A nanobody against a VapC family toxin

We start with a nanobody that sits on a largely helical surface of its target, a VapC family toxin from a type II toxin-antitoxin system of Gammaproteobacteria. All the structures and binding outcomes here come from a model, and none has been measured.

The target sequence: MNGNPSLLLDTNIVIGFLNGDKVITRFLATPNTNQKIFTVSQITRMELLGFPNITVDEEIIIKQFLDQTIILALTDEIADKVIELRKKTRLKLPDAIIVASALVHRLKLITCDEQLIKSTPTLLSINPNKQ

The starting nanobody: QVQLVETGGGSVQAGDSLTLSCAASERISHLVEVGWYRQVPGKEREPVAALALFSGRKNYADSVEGRFTISRDNAKNTMYLRMSSLKPEDTAVYYCAALVFERDSSVQYYWGQGTQVTVSS

A model of the two together, with the target as the first chain:
Amino acid sequence: MNGNPSLLLDTNIVIGFLNGDKVITRFLATPNTNQKIFTVSQITRMELLGFPNITVDEEIIIKQFLDQTIILALTDEIADKVIELRKKTRLKLPDAIIVASALVHRLKLITCDEQLIKSTPTLLSINPNKQ
Amino acid sequence: QVQLVETGGGSVQAGDSLTLSCAASERISHLVEVGWYRQVPGKEREPVAALALFSGRKNYADSVEGRFTISRDNAKNTMYLRMSSLKPEDTAVYYCAALVFERDSSVQYYWGQGTQVTVSS
């Protein structure tokens, strides 16, 4: 249907983009990538908006960014995949949720975390630092 | 339709200072970063300075760090590039840029039309 029109961004990719990381920004602005819909996990929303001592201005900017994404819910299907992953890997819970979301939704995960990539060989992923 | 207009360019001597301004015709929705780029004829446009709105973090090209300062006045929808200790190598057309993130276009740059800066020996 839509081929692979959506990408899943992990939390550090979002933080890097909002902070002006040149490698991440150039990658996301590349024409092929730029035409895709960006998604994030609900866990990423929690991590960004739940940051201690977040300022009003920071909160506004994060919310404006998230409004332009699709936020993936933590469904029972994803939770079951998280359980499976944590039996077979050493992924911490937030990482397991992001990986499970990518697997269940068949999305390519954008991440700079090479250990995460190596832990799940079936995961489709792109590291902007290795492009 | 948002338009960016640079002003403040001109001809100066090496060692002088110059401030460029970039005004937006209207408020830019979903703005993530503002910046300045420059281009010498026959070369690709290169980044000079950027300001990330989320953190206030400023980034500069190595060739201008310590000499140039980017800033923004939110109330006026205007950003600035204050250039000091100018060198002949700074001669270029300077462009302001606004980086936005919107679902339909994802990550997109808006560009000004450029202003010439010429630095004589």

Residues are numbered sequentially along each chain, not by an antibody scheme. All three binding loops take part. In CDR1, H30 hydrogen bonds to target Q68, and V32 rests on target F17 and L18. In CDR2, A52 lies against target N19, while F54 nestles among target L18, N19, E58, I61 and I62. In CDR3, F101 meets the target's aromatic F17, F38 and F65, and S105, S106 and V107 hydrogen bond to target N34. Each design mutates the best nanobody so far, which we call the parent sequence.

Our first design changes S to R at position 55, in CDR2, and predicted affinity rises. The serine only grazes target N19. The longer, positively charged arginine lies along target E58 and forms a salt bridge with it, which is the likely source of the gain. R55 joins the parent sequence.

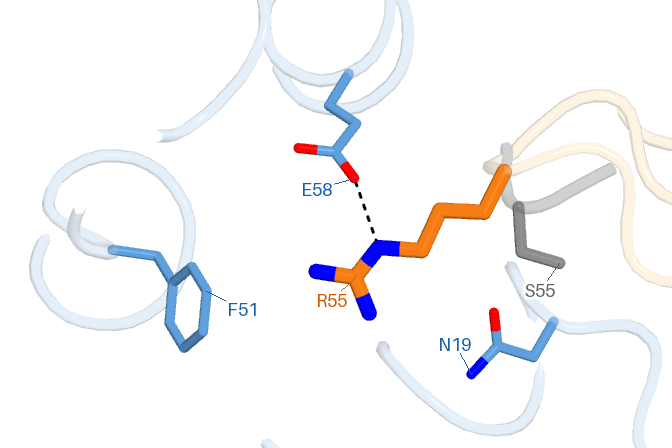
S to R at position 55 near target N19, F51 and E58, with the old side chain gray, the new one orange and target residues blue. These views use one predicted model apiece and draw its polar contacts as dashes; the description keeps to bonds found in a majority of the models.

Next comes S to L at position 106, in CDR3. This design is predicted to bind far worse. The serine hydrogen bonds to target N34, whereas the leucine lies against target F38, F65 and Q68. Binder H30 also loses Q68, and binder F101 loses F38. The new hydrophobic contacts apparently cannot pay for what is displaced, so the parent sequence stands.

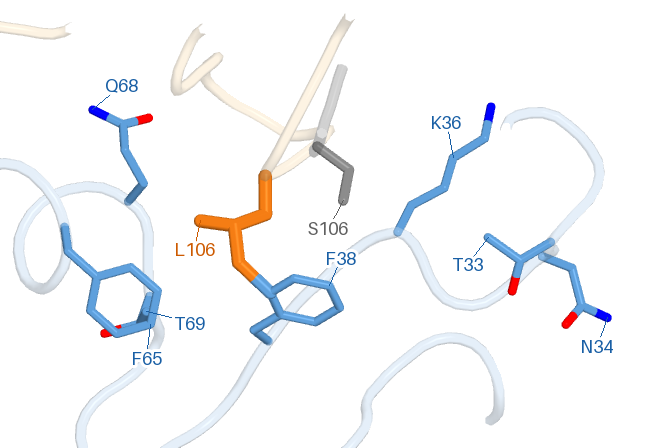
S to L at position 106, with target N34, F38, F65 and Q68.

In CDR1, E to I at position 33 is predicted to be neutral. The glutamate hardly reaches target G20, while the isoleucine settles against G20 and T25. Added contact does not always bring a benefit, and the mutation is not kept.

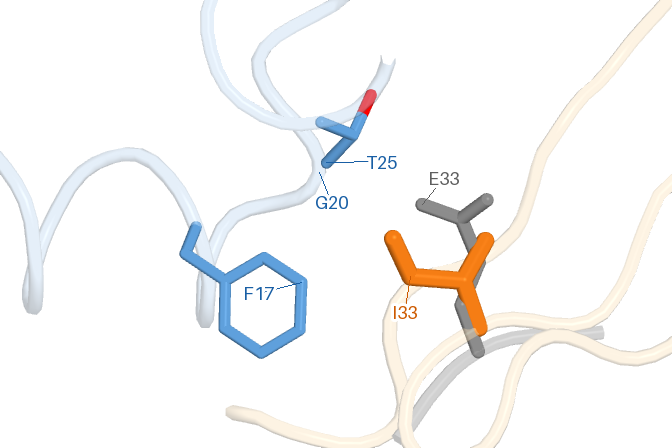
E to I at position 33, beside target F17, G20 and T25.

Now we pair two CDR3 mutations, E to G at position 102 and S to L at position 106. Together they are expected to help. The glutamate only brushes target Q68, but the glycine hydrogen bonds to it through its backbone. The leucine contacts target L28, F38 and Q68, and this time its backbone bonds to target N34.

Leucine alone is predicted to hurt this same parent, so the glycine changes how it fares, perhaps by letting the loop flex to seat it without releasing N34. We have no design with the glycine alone. Both mutations are carried forward with R55.

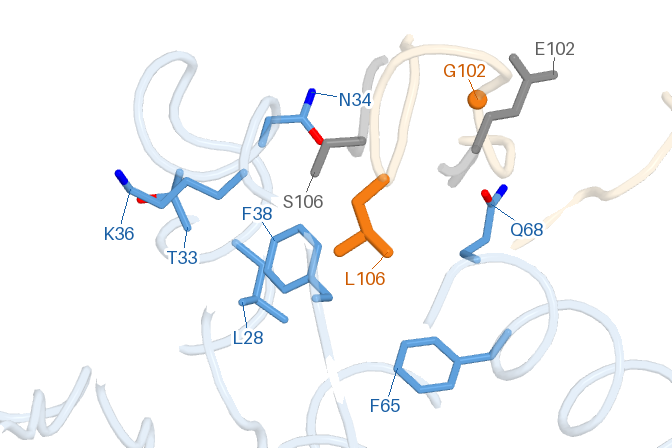
E to G at position 102 and S to L at position 106, with target L28, N34, F38 and Q68.

With F to D at position 54, in CDR2, predicted affinity falls sharply. The phenylalanine fills a site lined by target L18, I61 and I62, and with aspartate the model finds no reliable placement. A small acid is probably a poor match for that greasy surface and for nearby target E58. We keep F54.

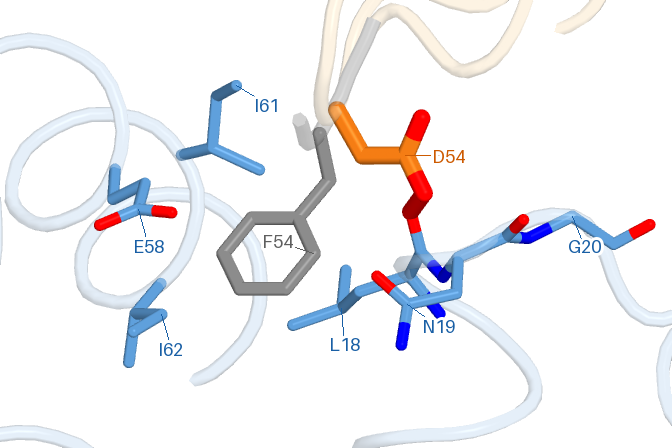
F to D at position 54, among target L18, E58, I61 and I62.

Take F to L at position 101, in CDR3. The nanobody is much less likely to bind, by the model. Leucine keeps the ring's contacts with target F17, Q64 and F65 but loses Q68, and binder F54 slips off target I61. A new salt bridge from binder E33 to target K22 does not compensate. The smaller side chain may shift how the whole binder sits, and F101 stays.

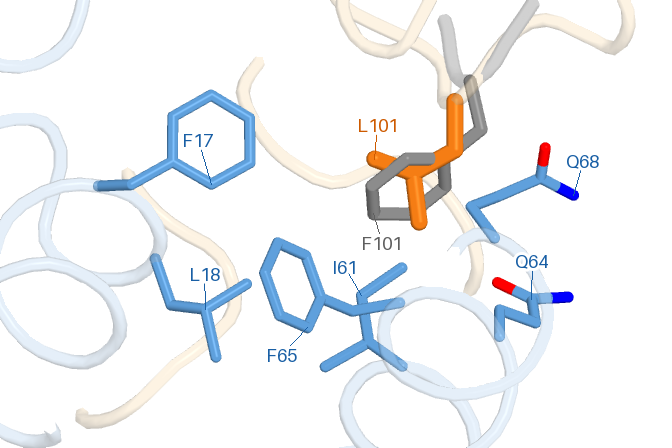
F to L at position 101, with target F17, Q64, F65 and Q68.

Combining L to R at position 53, in CDR2, with F to L at position 101 leaves predicted affinity about the same. Where L53 scarcely meets target I61, arginine rests on it, forms a salt bridge with target D57 and hydrogen bonds to target Q64. L101 now holds target Q64, F65 and Q68 but loses F17. The arginine seems to offset the cost of L101, but neither mutation is adopted.

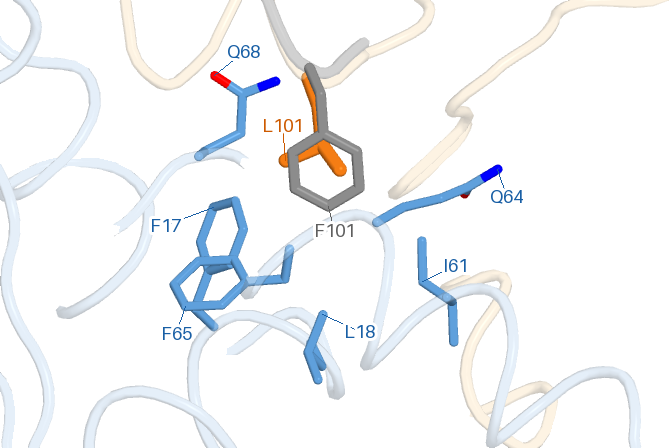
F to L at position 101 in the paired design, with target F17, Q64, F65 and Q68.

On its own, L to R at position 53 is predicted to be neutral. The arginine again engages target D57, I61 and Q64, while binder H30 loses its contact with Q64. Its value seems to depend on context, since it compensates for L101 yet adds nothing evident with F101 present. The parent sequence is unchanged.

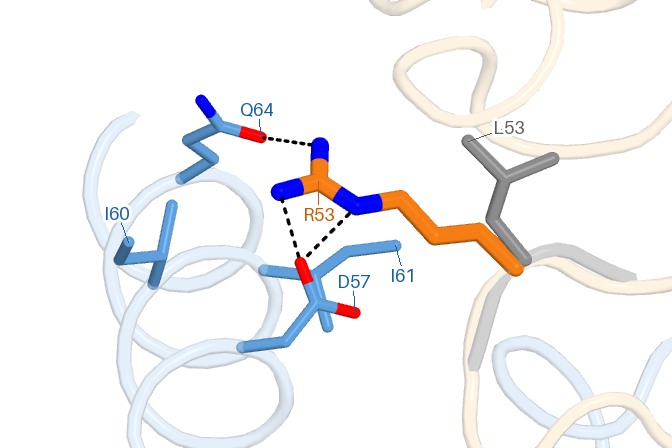
L to R at position 53, near target D57, I61 and Q64.

One residue away, A to T at position 52 is predicted to be deleterious. Both side chains touch target N19, but binder F54 now trades target I61 and I62 for F51. The branched threonine may nudge that ring out of its seat, outweighing contacts gained elsewhere. Alanine remains.

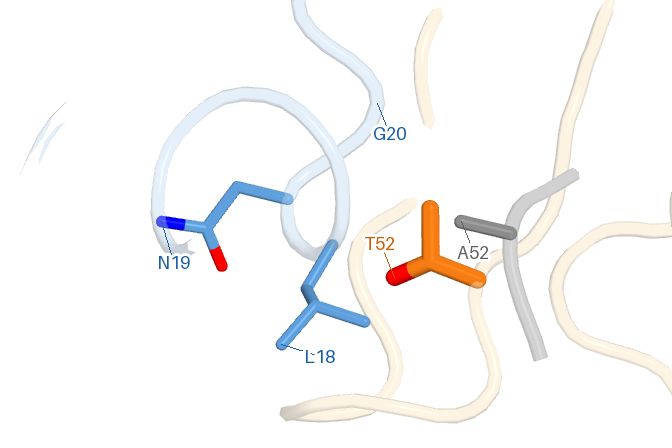
A to T at position 52, against target L18, N19 and G20.

Back in CDR3, we change G to R at position 102, and the design is predicted to bind much worse. The backbone hydrogen bond to target Q68 disappears, and the arginine makes only glancing contact there. Binder N59 and Y60 also lose hydrogen bonds to target N19 and K22. The loop may need a shape that glycine adopts most easily, and we keep G102.

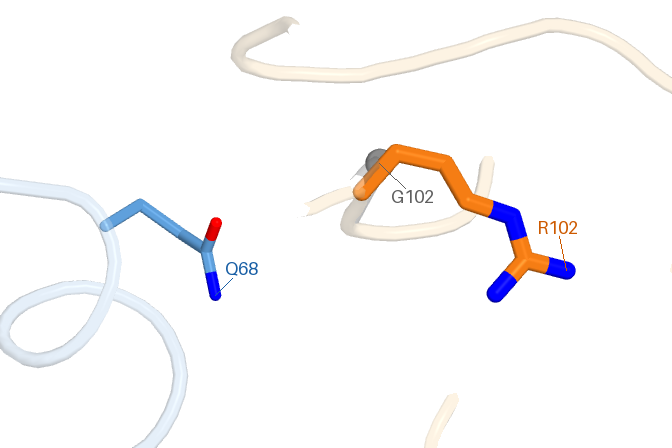
G to R at position 102, beside target Q68.

The next design has F to Y at position 54 and S to L at position 105, in CDR2 and CDR3. Predicted affinity falls steeply. Tyrosine touches the same target residues as phenylalanine, and leucine adds target Q35 to the serine's contact with N34. Farther off, those same bonds from binder N59 and Y60 are lost. Burying the tyrosine hydroxyl could be costly, but we cannot separate the two mutations, and both are dropped.

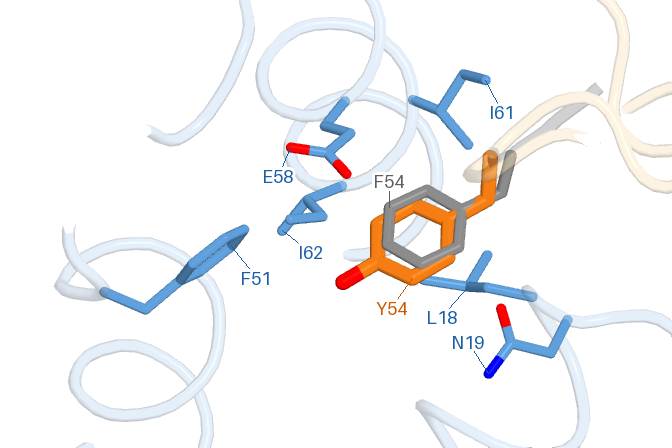
F to Y at position 54, among target L18, N19, E58, I61 and I62.

Another pair, A to L at position 52 in CDR2 and Y to V at position 109 in CDR3, is expected to hurt badly. Leucine touches target G20 as well as N19, while binder N59 loses its hydrogen bonds to the backbone of both. Valine gives up the tyrosine's faint contact with target T25 and A29. Crowding at 52 would fit the threonine result, though either mutation could be responsible. Neither is kept.

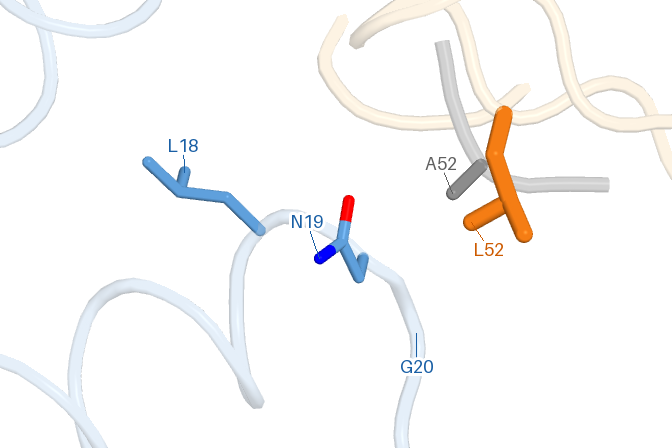
A to L at position 52, with target L18, N19 and G20.

After F to K at position 54, the nanobody is far less likely to bind, by the model, and its placement becomes uncertain. Lysine might in principle pair with target E58, but it offers no broad nonpolar face to L18, I61 and I62. Both charges fare poorly here, which suggests that hydrophobic packing matters most. F54 stays.

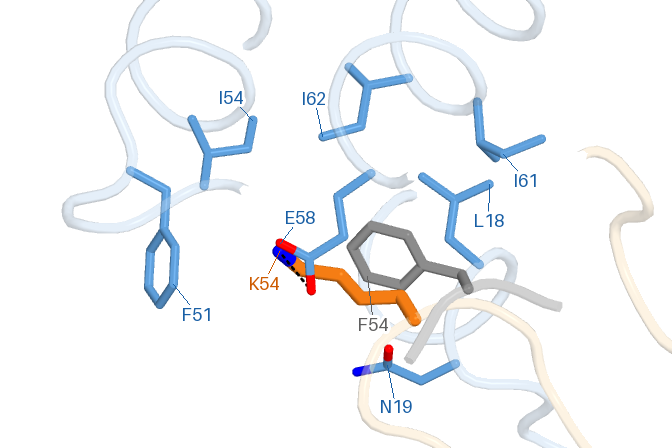
F to K at position 54, near target L18, E58, I61 and I62.

In CDR3, L to V at position 99 is predicted to bind worse. Leucine only skims target T25, and the shorter valine makes no consistent target contact. The contacts do little to explain this result, although the leucine may support the loop. We retain it.

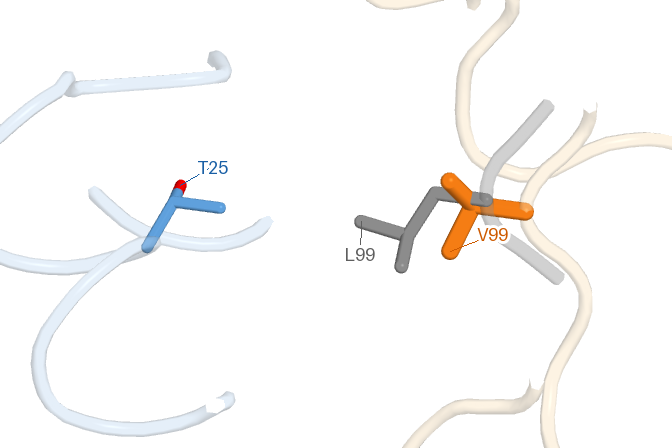
L to V at position 99, near target T25.

Farther along that loop, V to L at position 107 is predicted to be strongly deleterious. Leucine preserves the valine's contacts with target F17, A29 and N34, and adds L28. However, binder R57 and N59 lose contacts with target N19, and binder H30 leaves target Q64. The extra bulk may lever other loops away, so V107 remains.

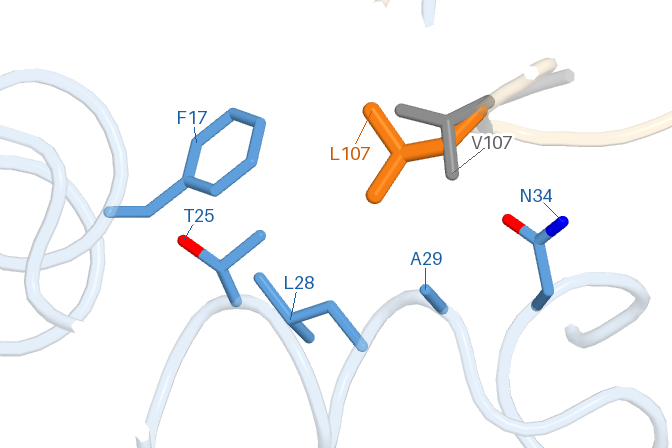
V to L at position 107, with target F17, L28, A29 and N34.

When L to V at position 53 accompanies G to T at position 102, predicted affinity falls. Valine sits more closely against target I61 than leucine does, but threonine lacks the glycine's backbone bond to target Q68. That echoes arginine at 102, though this pair does not isolate the cause. The parent sequence stands.

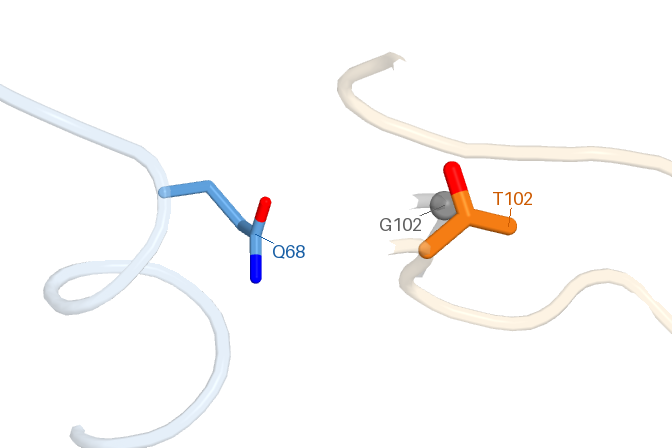
G to T at position 102, beside target Q68.

Changing S to D at position 105, in CDR3, is expected to hurt considerably. Both residues lie against target N34, yet elsewhere binder H30, F54 and N59 lose contacts with target Q64, I61 and N19, respectively. The local contact does not explain so large an effect. The serine stays.

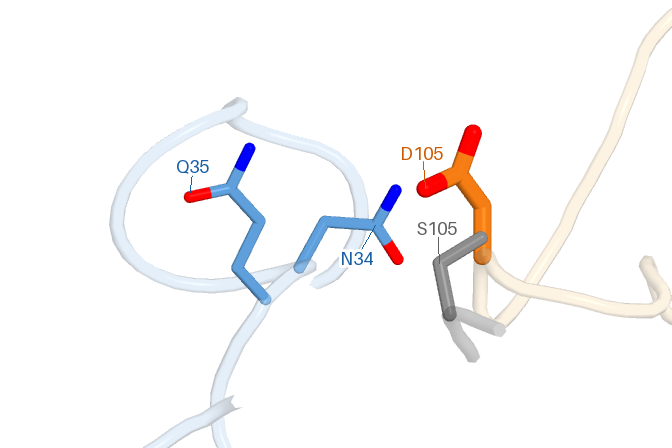
S to D at position 105, next to target N34 and Q35.

The best design overall carries S to R at position 55, E to G at position 102 and S to L at position 106. It is predicted to bind far better than the start, and the model is confident of its interface.

Its sequence: QVQLVETGGGSVQAGDSLTLSCAASERISHLVEVGWYRQVPGKEREPVAALALFRGRKNYADSVEGRFTISRDNAKNTMYLRMSSLKPEDTAVYYCAALVFGRDSLVQYYWGQGTQVTVSS

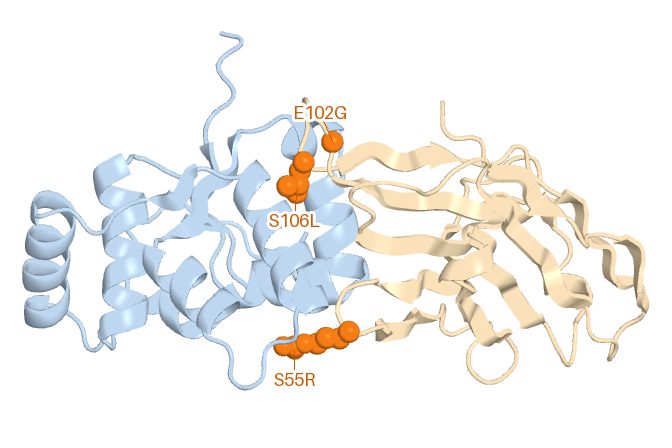
The whole final complex, with the target pale blue, the binder pale orange and side chains that differ from the start as orange spheres.

So what does this target want from a binder? The predictions favor two phenylalanine anchors, binder F54 against target L18, I61 and I62, and binder F101 against target F17, Q64, F65 and Q68. Beside the first, they favor arginine at 55 to pair with target E58. In CDR3, they favor glycine at 102 together with leucine at 106, a combination that covers target L28 and F38 while the binder's backbone bonds to target Q68 and N34. Around these, compact side chains do best, with alanine at 52, serine at 105 and valine at 107.

The predictions argue against a charge at 54, extra bulk at 52 or 107, aspartate at 105, shortening L99 or replacing G102. They tolerate leucine at 101 only alongside arginine at 53. Many of the poorer designs also lose the hydrogen bond from binder N59 to target N19, even when the mutation is in another loop. The model therefore seems to favor new contacts that leave both CDR2 and CDR3 seated on the target.